Interviewer: The target is an anti-sigma factor antagonist from Planctomycetota.

Target sequence: MKIETQQVGTVEVFKPIGTLVEDDATTFAQKLKRRLSSSSARVVLDLHEVPYVDSTAIEALLDAAEQMEQRTSRLRLVSVAPTVREVLELTGLSKRMQFFEQVQDAVRSFL

Starting minibinder: EERIDRRALREFLEELDEAFREYGPEPSPESFHRVLKELIEEFLATSKNPERRAFLAAMLRRLE

Computed backbone of the complex, before any changes:
Amino acid sequence: MKIETQQVGTVEVFKPIGTLVEDDATTFAQKLKRRLSSSSARVVLDLHEVPYVDSTAIEALLDAAEQMEQRTSRLRLVSVAPTVREVLELTGLSKRMQFFEQVQDAVRSFL
Amino acid sequence: EERIDRRALREFLEELDEAFREYGPEPSPESFHRVLKELIEEFLATSKNPERRAFLAAMLRRLE
Repeated sequence: MKIETQQVGTVEVFKPIGTLVEDDATTFAQKLKRRLSSSSARVVLDLHEVPYVDSTAIEALLDAAEQMEQRTSRLRLVSVAPTVREVLELTGLSKRMQFFEQVQDAVRSFL
Repeated sequence: EERIDRRALREFLEELDEAFREYGPEPSPESFHRVLKELIEEFLATSKNPERRAFLAAMLRRLE
């Protein structure tokens, strides 16, 4: 599985590529947790290249959202696929996250 | 502290994984929605656990 990262000012854009299932979802979860380990981390999760996620990836998103809530913040997600968005809304998880259509908008939300 | 029922959530998501194992990596949004609704309805029809039934009923309401 490939994950691209880009620094935009003080914000790190974390962009996994491909379907996040099984081993790839586990790798995604571990790397996302590492990127959020610093309390000052400003991370945007760009899901433009992620067409589907499994239960492990969804739990990773919930863990990340809870961690950001502890910092009085919310996890920023960009370009979430309709199927992924539906699961997040269906389970009530979408209320704990911020959704953007473009990376630039998510980066600006830190200002 | 308001918490999502992590056990009920995990159980649902694991069943969803199984249901979609037969589709391949990129189901269409329409196909995904239909299977999701059918899965929730099936689990409600067969589940006796009150906590799981409450969780499933809440999800079905969100589907409109």

Designer: Every structure and binding change here is a computational prediction, unconfirmed by measurement.

Interviewer: Binder L9 rests against target T91 and L93, and binder F32 against target Y52, T83 and V87. How would L9I/F32I fare?

Designer: Likely worse than the starting design, our reference. No reliable binding pose emerges. Isoleucine branches near the backbone and may fit differently, but neither substitution can be singled out.

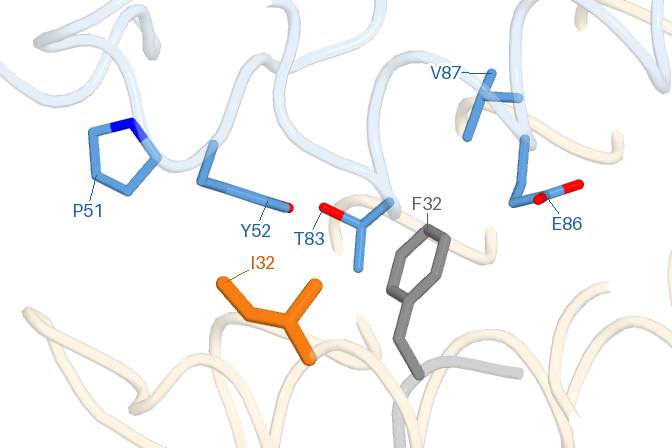
F32I beside target Y52, T83 and V87, with the old side chain gray, the new one orange and target residues blue. Dashes in these pictures mark polar contacts in a single prediction; the discussion ignores those that don't recur across predictions.

Interviewer: Binder R62 lies against target L90 and hydrogen-bonds to its backbone. Is F32I/R62Y tolerated?

Designer: No, predicted affinity drops, and the pose is uncertain. Tyrosine may be unable to reproduce that hydrogen bond, though F32I confounds the comparison.

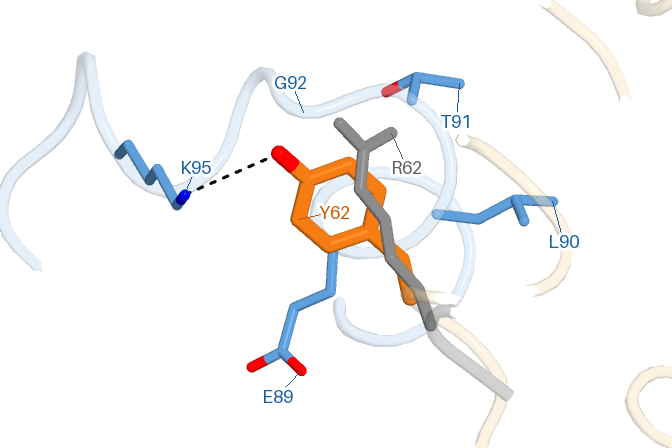
R62Y near target L90 and K95.

Interviewer: Binder I4 touches target L93. Is I4L/F32M, which also replaces that phenylalanine, affinity-enhancing or affinity-reducing?

Designer: Expected to be neither. L4 has no steady contact, while M32 keeps target Y52 and T83. Binder F55 gains target T91, and binder F12 loses target L90. Position 32 apparently needs no aromatic ring.

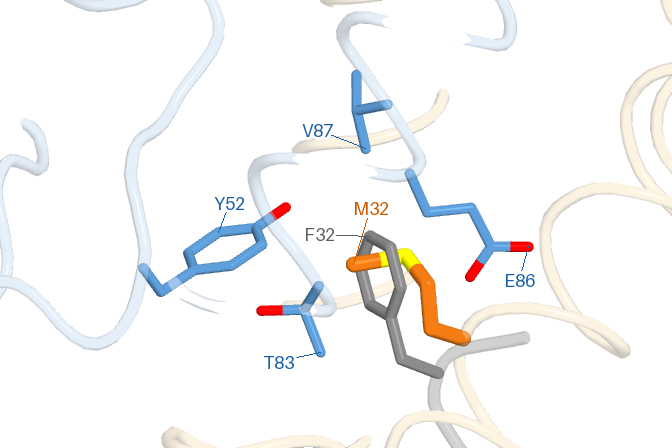
F32M beside target Y52, T83 and V87.

Interviewer: Binder R10 forms a salt bridge with target E59, L36 contacts target E86 and L90, and R62 holds target L90. Does R10N/L36Y/R62Q help or harm?

Designer: It harms predicted binding, leaving no dependable pose. Lost charge pairing or crowding by tyrosine could be responsible.

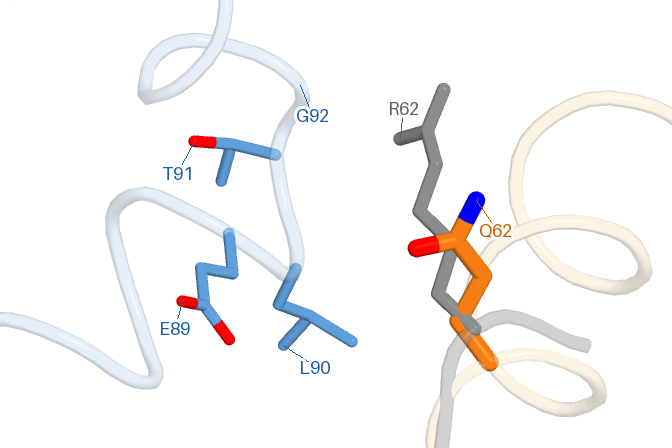
R62Q near target L90, with the variant laid onto the earlier design's pose.

Interviewer: Binder E26 touches target P51, while L9 and F32 meet the largely nonpolar surfaces already mentioned. Is L9I/E26A/F32R a stronger binder, weaker, or unchanged?

Designer: Weaker, by prediction, with an unresolved pose. A charge beside target V87 may be costly, though the other substitutions could contribute.

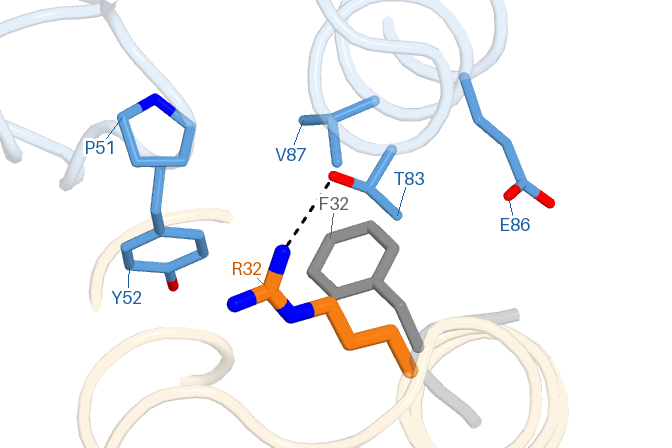
F32R near target Y52, T83 and V87.

Interviewer: Binder D17 hydrogen-bonds to target S55, close to the like-charged target D54. How does D17L/E26Y/R62S, which also changes the residues facing target P51 and L90, alter the interaction?

Designer: The modelled interaction is diminished, with no trustworthy pose. Leucine removes the repulsion but also the hydrogen bonds, and serine probably cannot reach target L90. Either loss might matter.

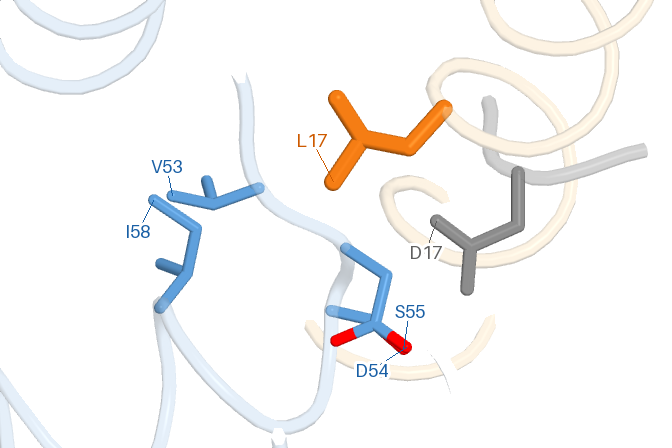
D17L beside target D54 and S55.

Interviewer: Binder F20 only grazes target Y52. How would F20R fare?

Designer: Likely better, and it becomes the reference. R20 settles against target Y52, although binder R21 loses its salt bridge to target E22. Arginine's long chain may suit the ring's face, and its charge the nearby target D54.

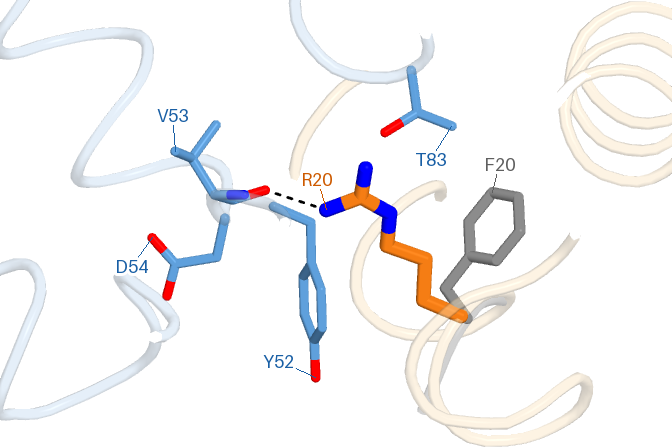
F20R beside target Y52, V53 and D54.

Interviewer: Binder R10 pairs with target E59, L13 sits against target S55 and I58, and I40 touches target L90. Is R10N/L13V/I40M tolerated?

Designer: No, predicted affinity falls sharply, and no reliable pose remains. Asparagine cannot form the salt bridge, and valine may fall short of target I58, but their effects are inseparable here.

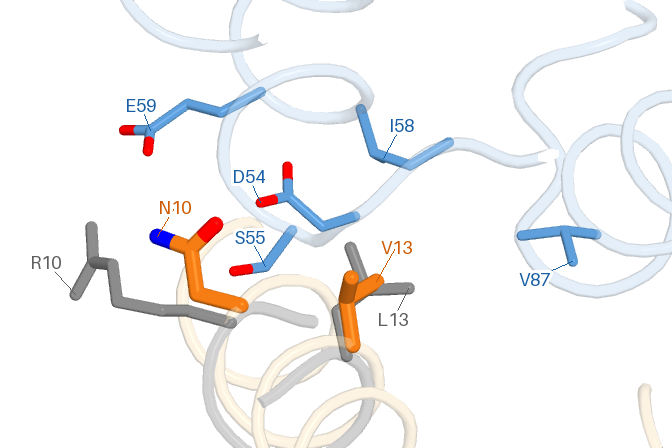
R10N and L13V near target S55, I58 and E59.

Interviewer: Binder R6 forms salt bridges with target E59, D63 and E66. Binder P25 brushes target Y52, and binder L63 contacts target L90. Is R6H/P25I/L63N enhancing or reducing?

Designer: Expected to be strongly reducing, with the pose in doubt. Short, mostly neutral histidine seems a poor partner for that acidic patch, and polar asparagine for leucine, though neither is isolated.

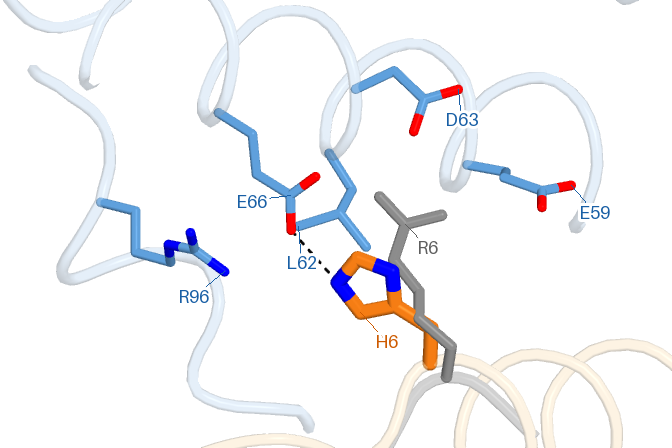
R6H facing target E59, D63 and E66.

Interviewer: Binder L9 now touches target T91, and L63 target L90. Does L9H/L63M help or harm?

Designer: It harms, in the prediction. Yet H9 contacts target T91 and L93, M63 keeps target L90, and binder F12 shifts from target L90 to T91. The contacts don't explain the decline, though burying polar histidine might.

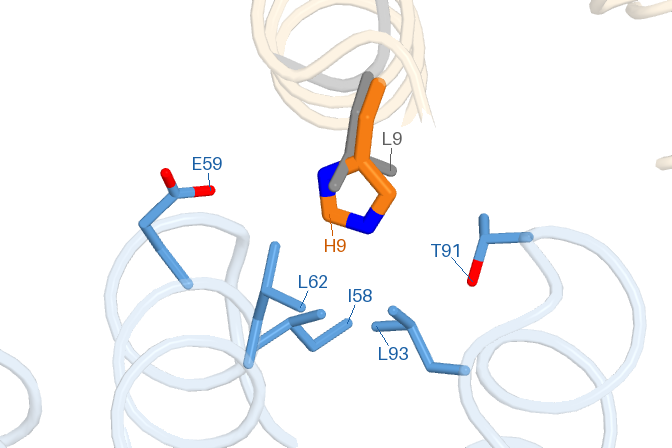
L9H beside target T91 and L93.

Interviewer: Binder R6 also leans on target L62, beside those acids. Is R6K stronger, weaker, or unchanged?

Designer: Essentially no predicted change, so the reference stays. K6 keeps target L62 and the bridge to E66, losing those to E59 and D63. A long, positive side chain seems sufficient.

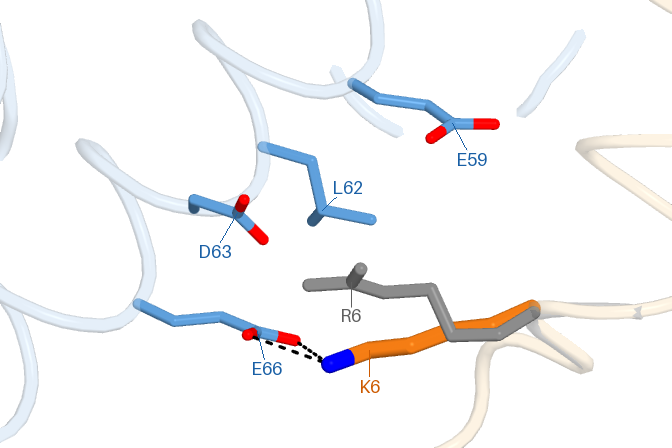
R6K near target E59, L62, D63 and E66.

Interviewer: Binder M59 lies against target L90. How does M59V alter the interaction?

Designer: It is predicted to diminish it, and the pose becomes uncertain. Valine is shorter and less comfortable in a helix, so it may support this contact poorly.

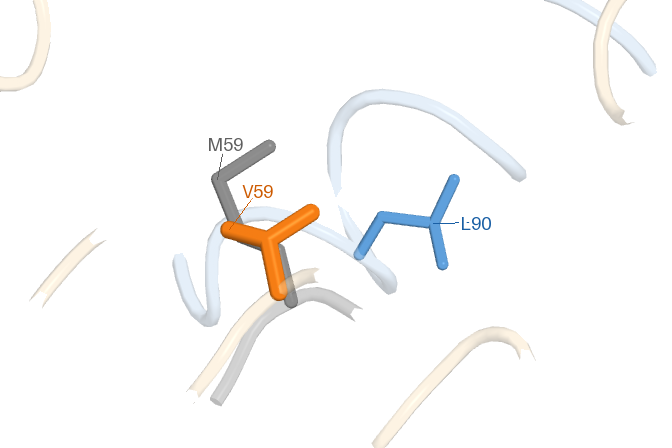
M59V near target L90.

Interviewer: Binder E2, in the opening loop, skims target K95. How would E2D fare?

Designer: Likely on par with the reference. D2 makes no lasting contact, suggesting this position contributes little.

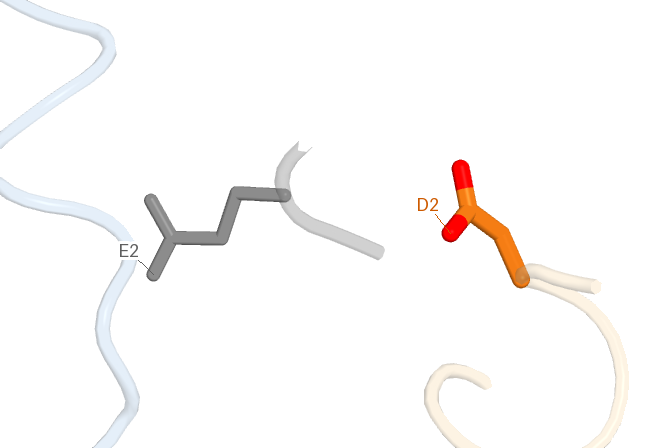
E2D, with the old binder laid onto the new pose and no target residue close enough to draw.

Interviewer: Binder E1 has no steady target contact, and L63 rests on target L90. Is E1Q/L63A tolerated?

Designer: Yes, predicted affinity even improves greatly, making this the reference. Q1 stays free, and A63 still touches target L90. Binder L36 gains target V87, while binder F12 and I40 lose target L90. Small alanine may let the helices reseat, but E1Q could contribute too.

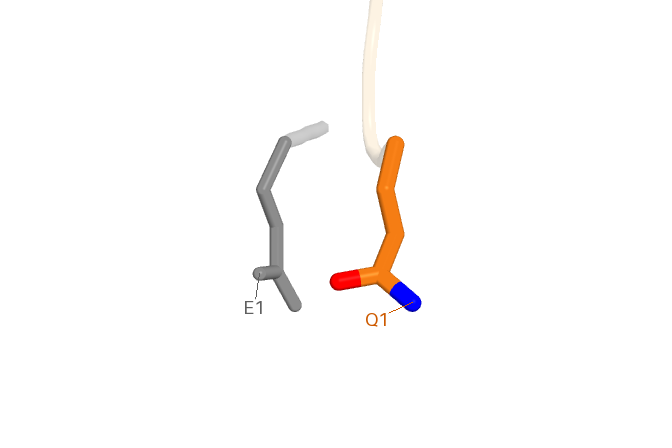
E1Q, with no target residue close enough to draw.

Interviewer: In this reference, binder M59 touches target L90 and T91. Is M59V enhancing or reducing here?

Designer: Expected to be strongly reducing. V59 keeps target L90 but loses T91. Binder L36 loses target V87, while binder F12 and L16 pick up target T91 and V87, respectively. Methionine's reach probably sustains the better packing.

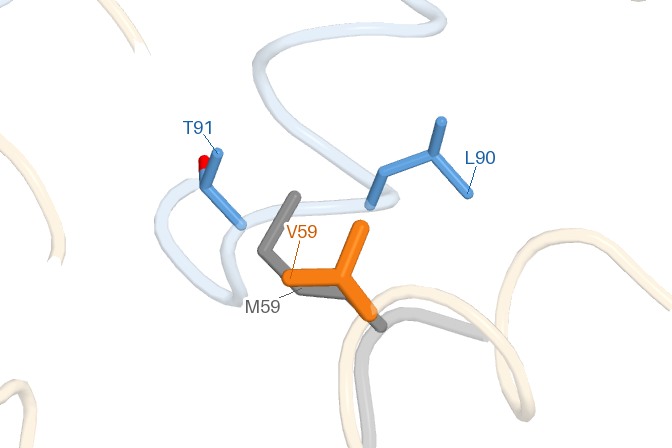
M59V beside target L90 and T91.

Interviewer: Binder L16 scarcely meets target V87, and M59 has those same partners. Does L16F/M59I help or harm?

Designer: It greatly harms predicted binding, and no convincing pose appears. Isoleucine branches like valine and may share its problem, although phenylalanine could also crowd the interface.

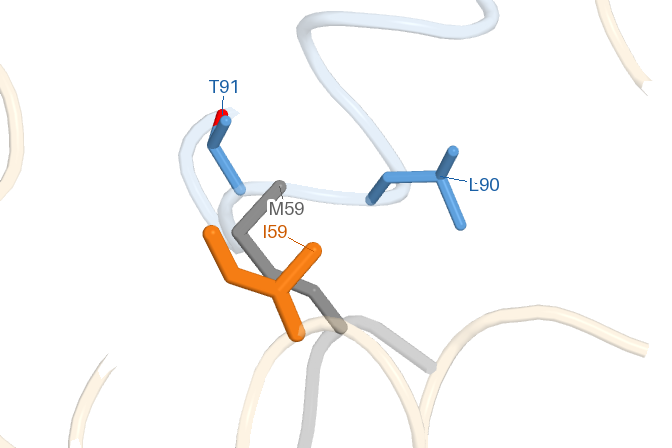
M59I near target L90 and T91.

Interviewer: Binder E18 and A19 have no steady target contacts, and F32 now touches target T83 and V87. Is E18R/A19T/F32I stronger, weaker, or unchanged?

Designer: A stronger binder, by prediction, and the new reference. R18 and T19 stay off the target, while I32 adds target E86. Binder P25, H33 and R62 gain target Y52, L90 and G92, respectively, and binder M59 loses target L90. Compact isoleucine may seat the helix better, but no substitution earns sole credit. F32I's earlier setbacks may reflect different companions or a different background.

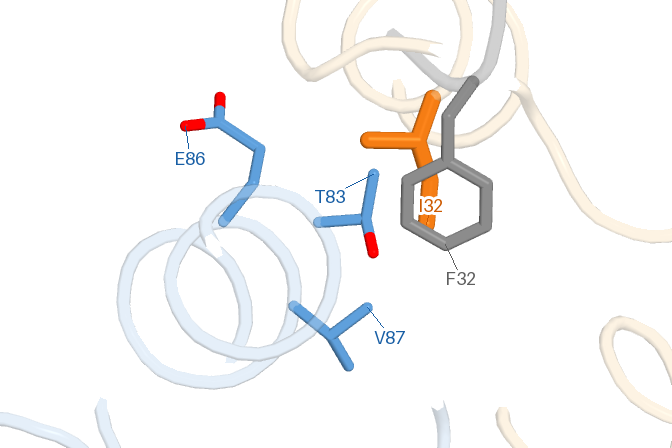
F32I beside target T83, E86 and V87.

Interviewer: Which design is best overall?

Designer: That last one, carrying E1Q/E18R/A19T/F20R/F32I/L63A. It is predicted to bind far better than the start, with a confidently modelled interface.

Final sequence: QERIDRRALREFLEELDRTRREYGPEPSPESIHRVLKELIEEFLATSKNPERRAFLAAMLRRAE

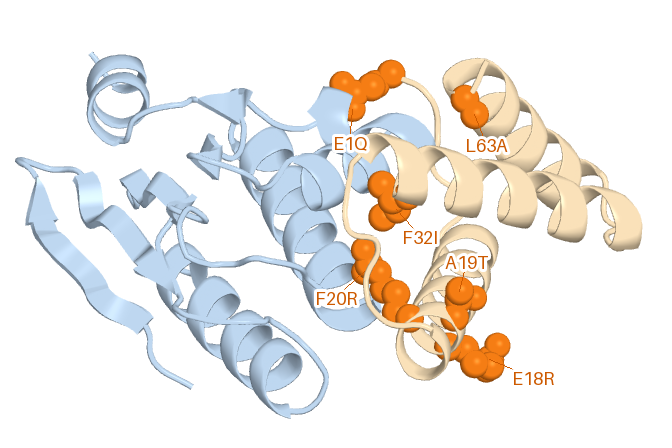
The final complex, with the target pale blue, the binder pale orange and side chains that differ from the start as orange spheres.

Interviewer: What does this target want from a binder?

Designer: The predictions favor nonpolar packing around target V87, L90, T91 and L93, supplied by binder L9, I32, L36, M59 and a small A63, with binder L13 against target I58. They favor long, positive side chains at binder positions 6 and 10, facing target E59, D63 and E66, and arginine at 20, which finally lies against target Y52 and hydrogen-bonds to the V53 backbone. Binder D17, H33 and R62 supply hydrogen bonds to target S55, E86 and the L90 backbone, respectively.

The clearest thing to avoid is valine at binder position 59, and probably isoleucine there too. The predictions also discourage removing the positive charges at 6 and 10, replacing R62, or putting polar residues at 9, 32 or 63, though those cautions rest on combined substitutions.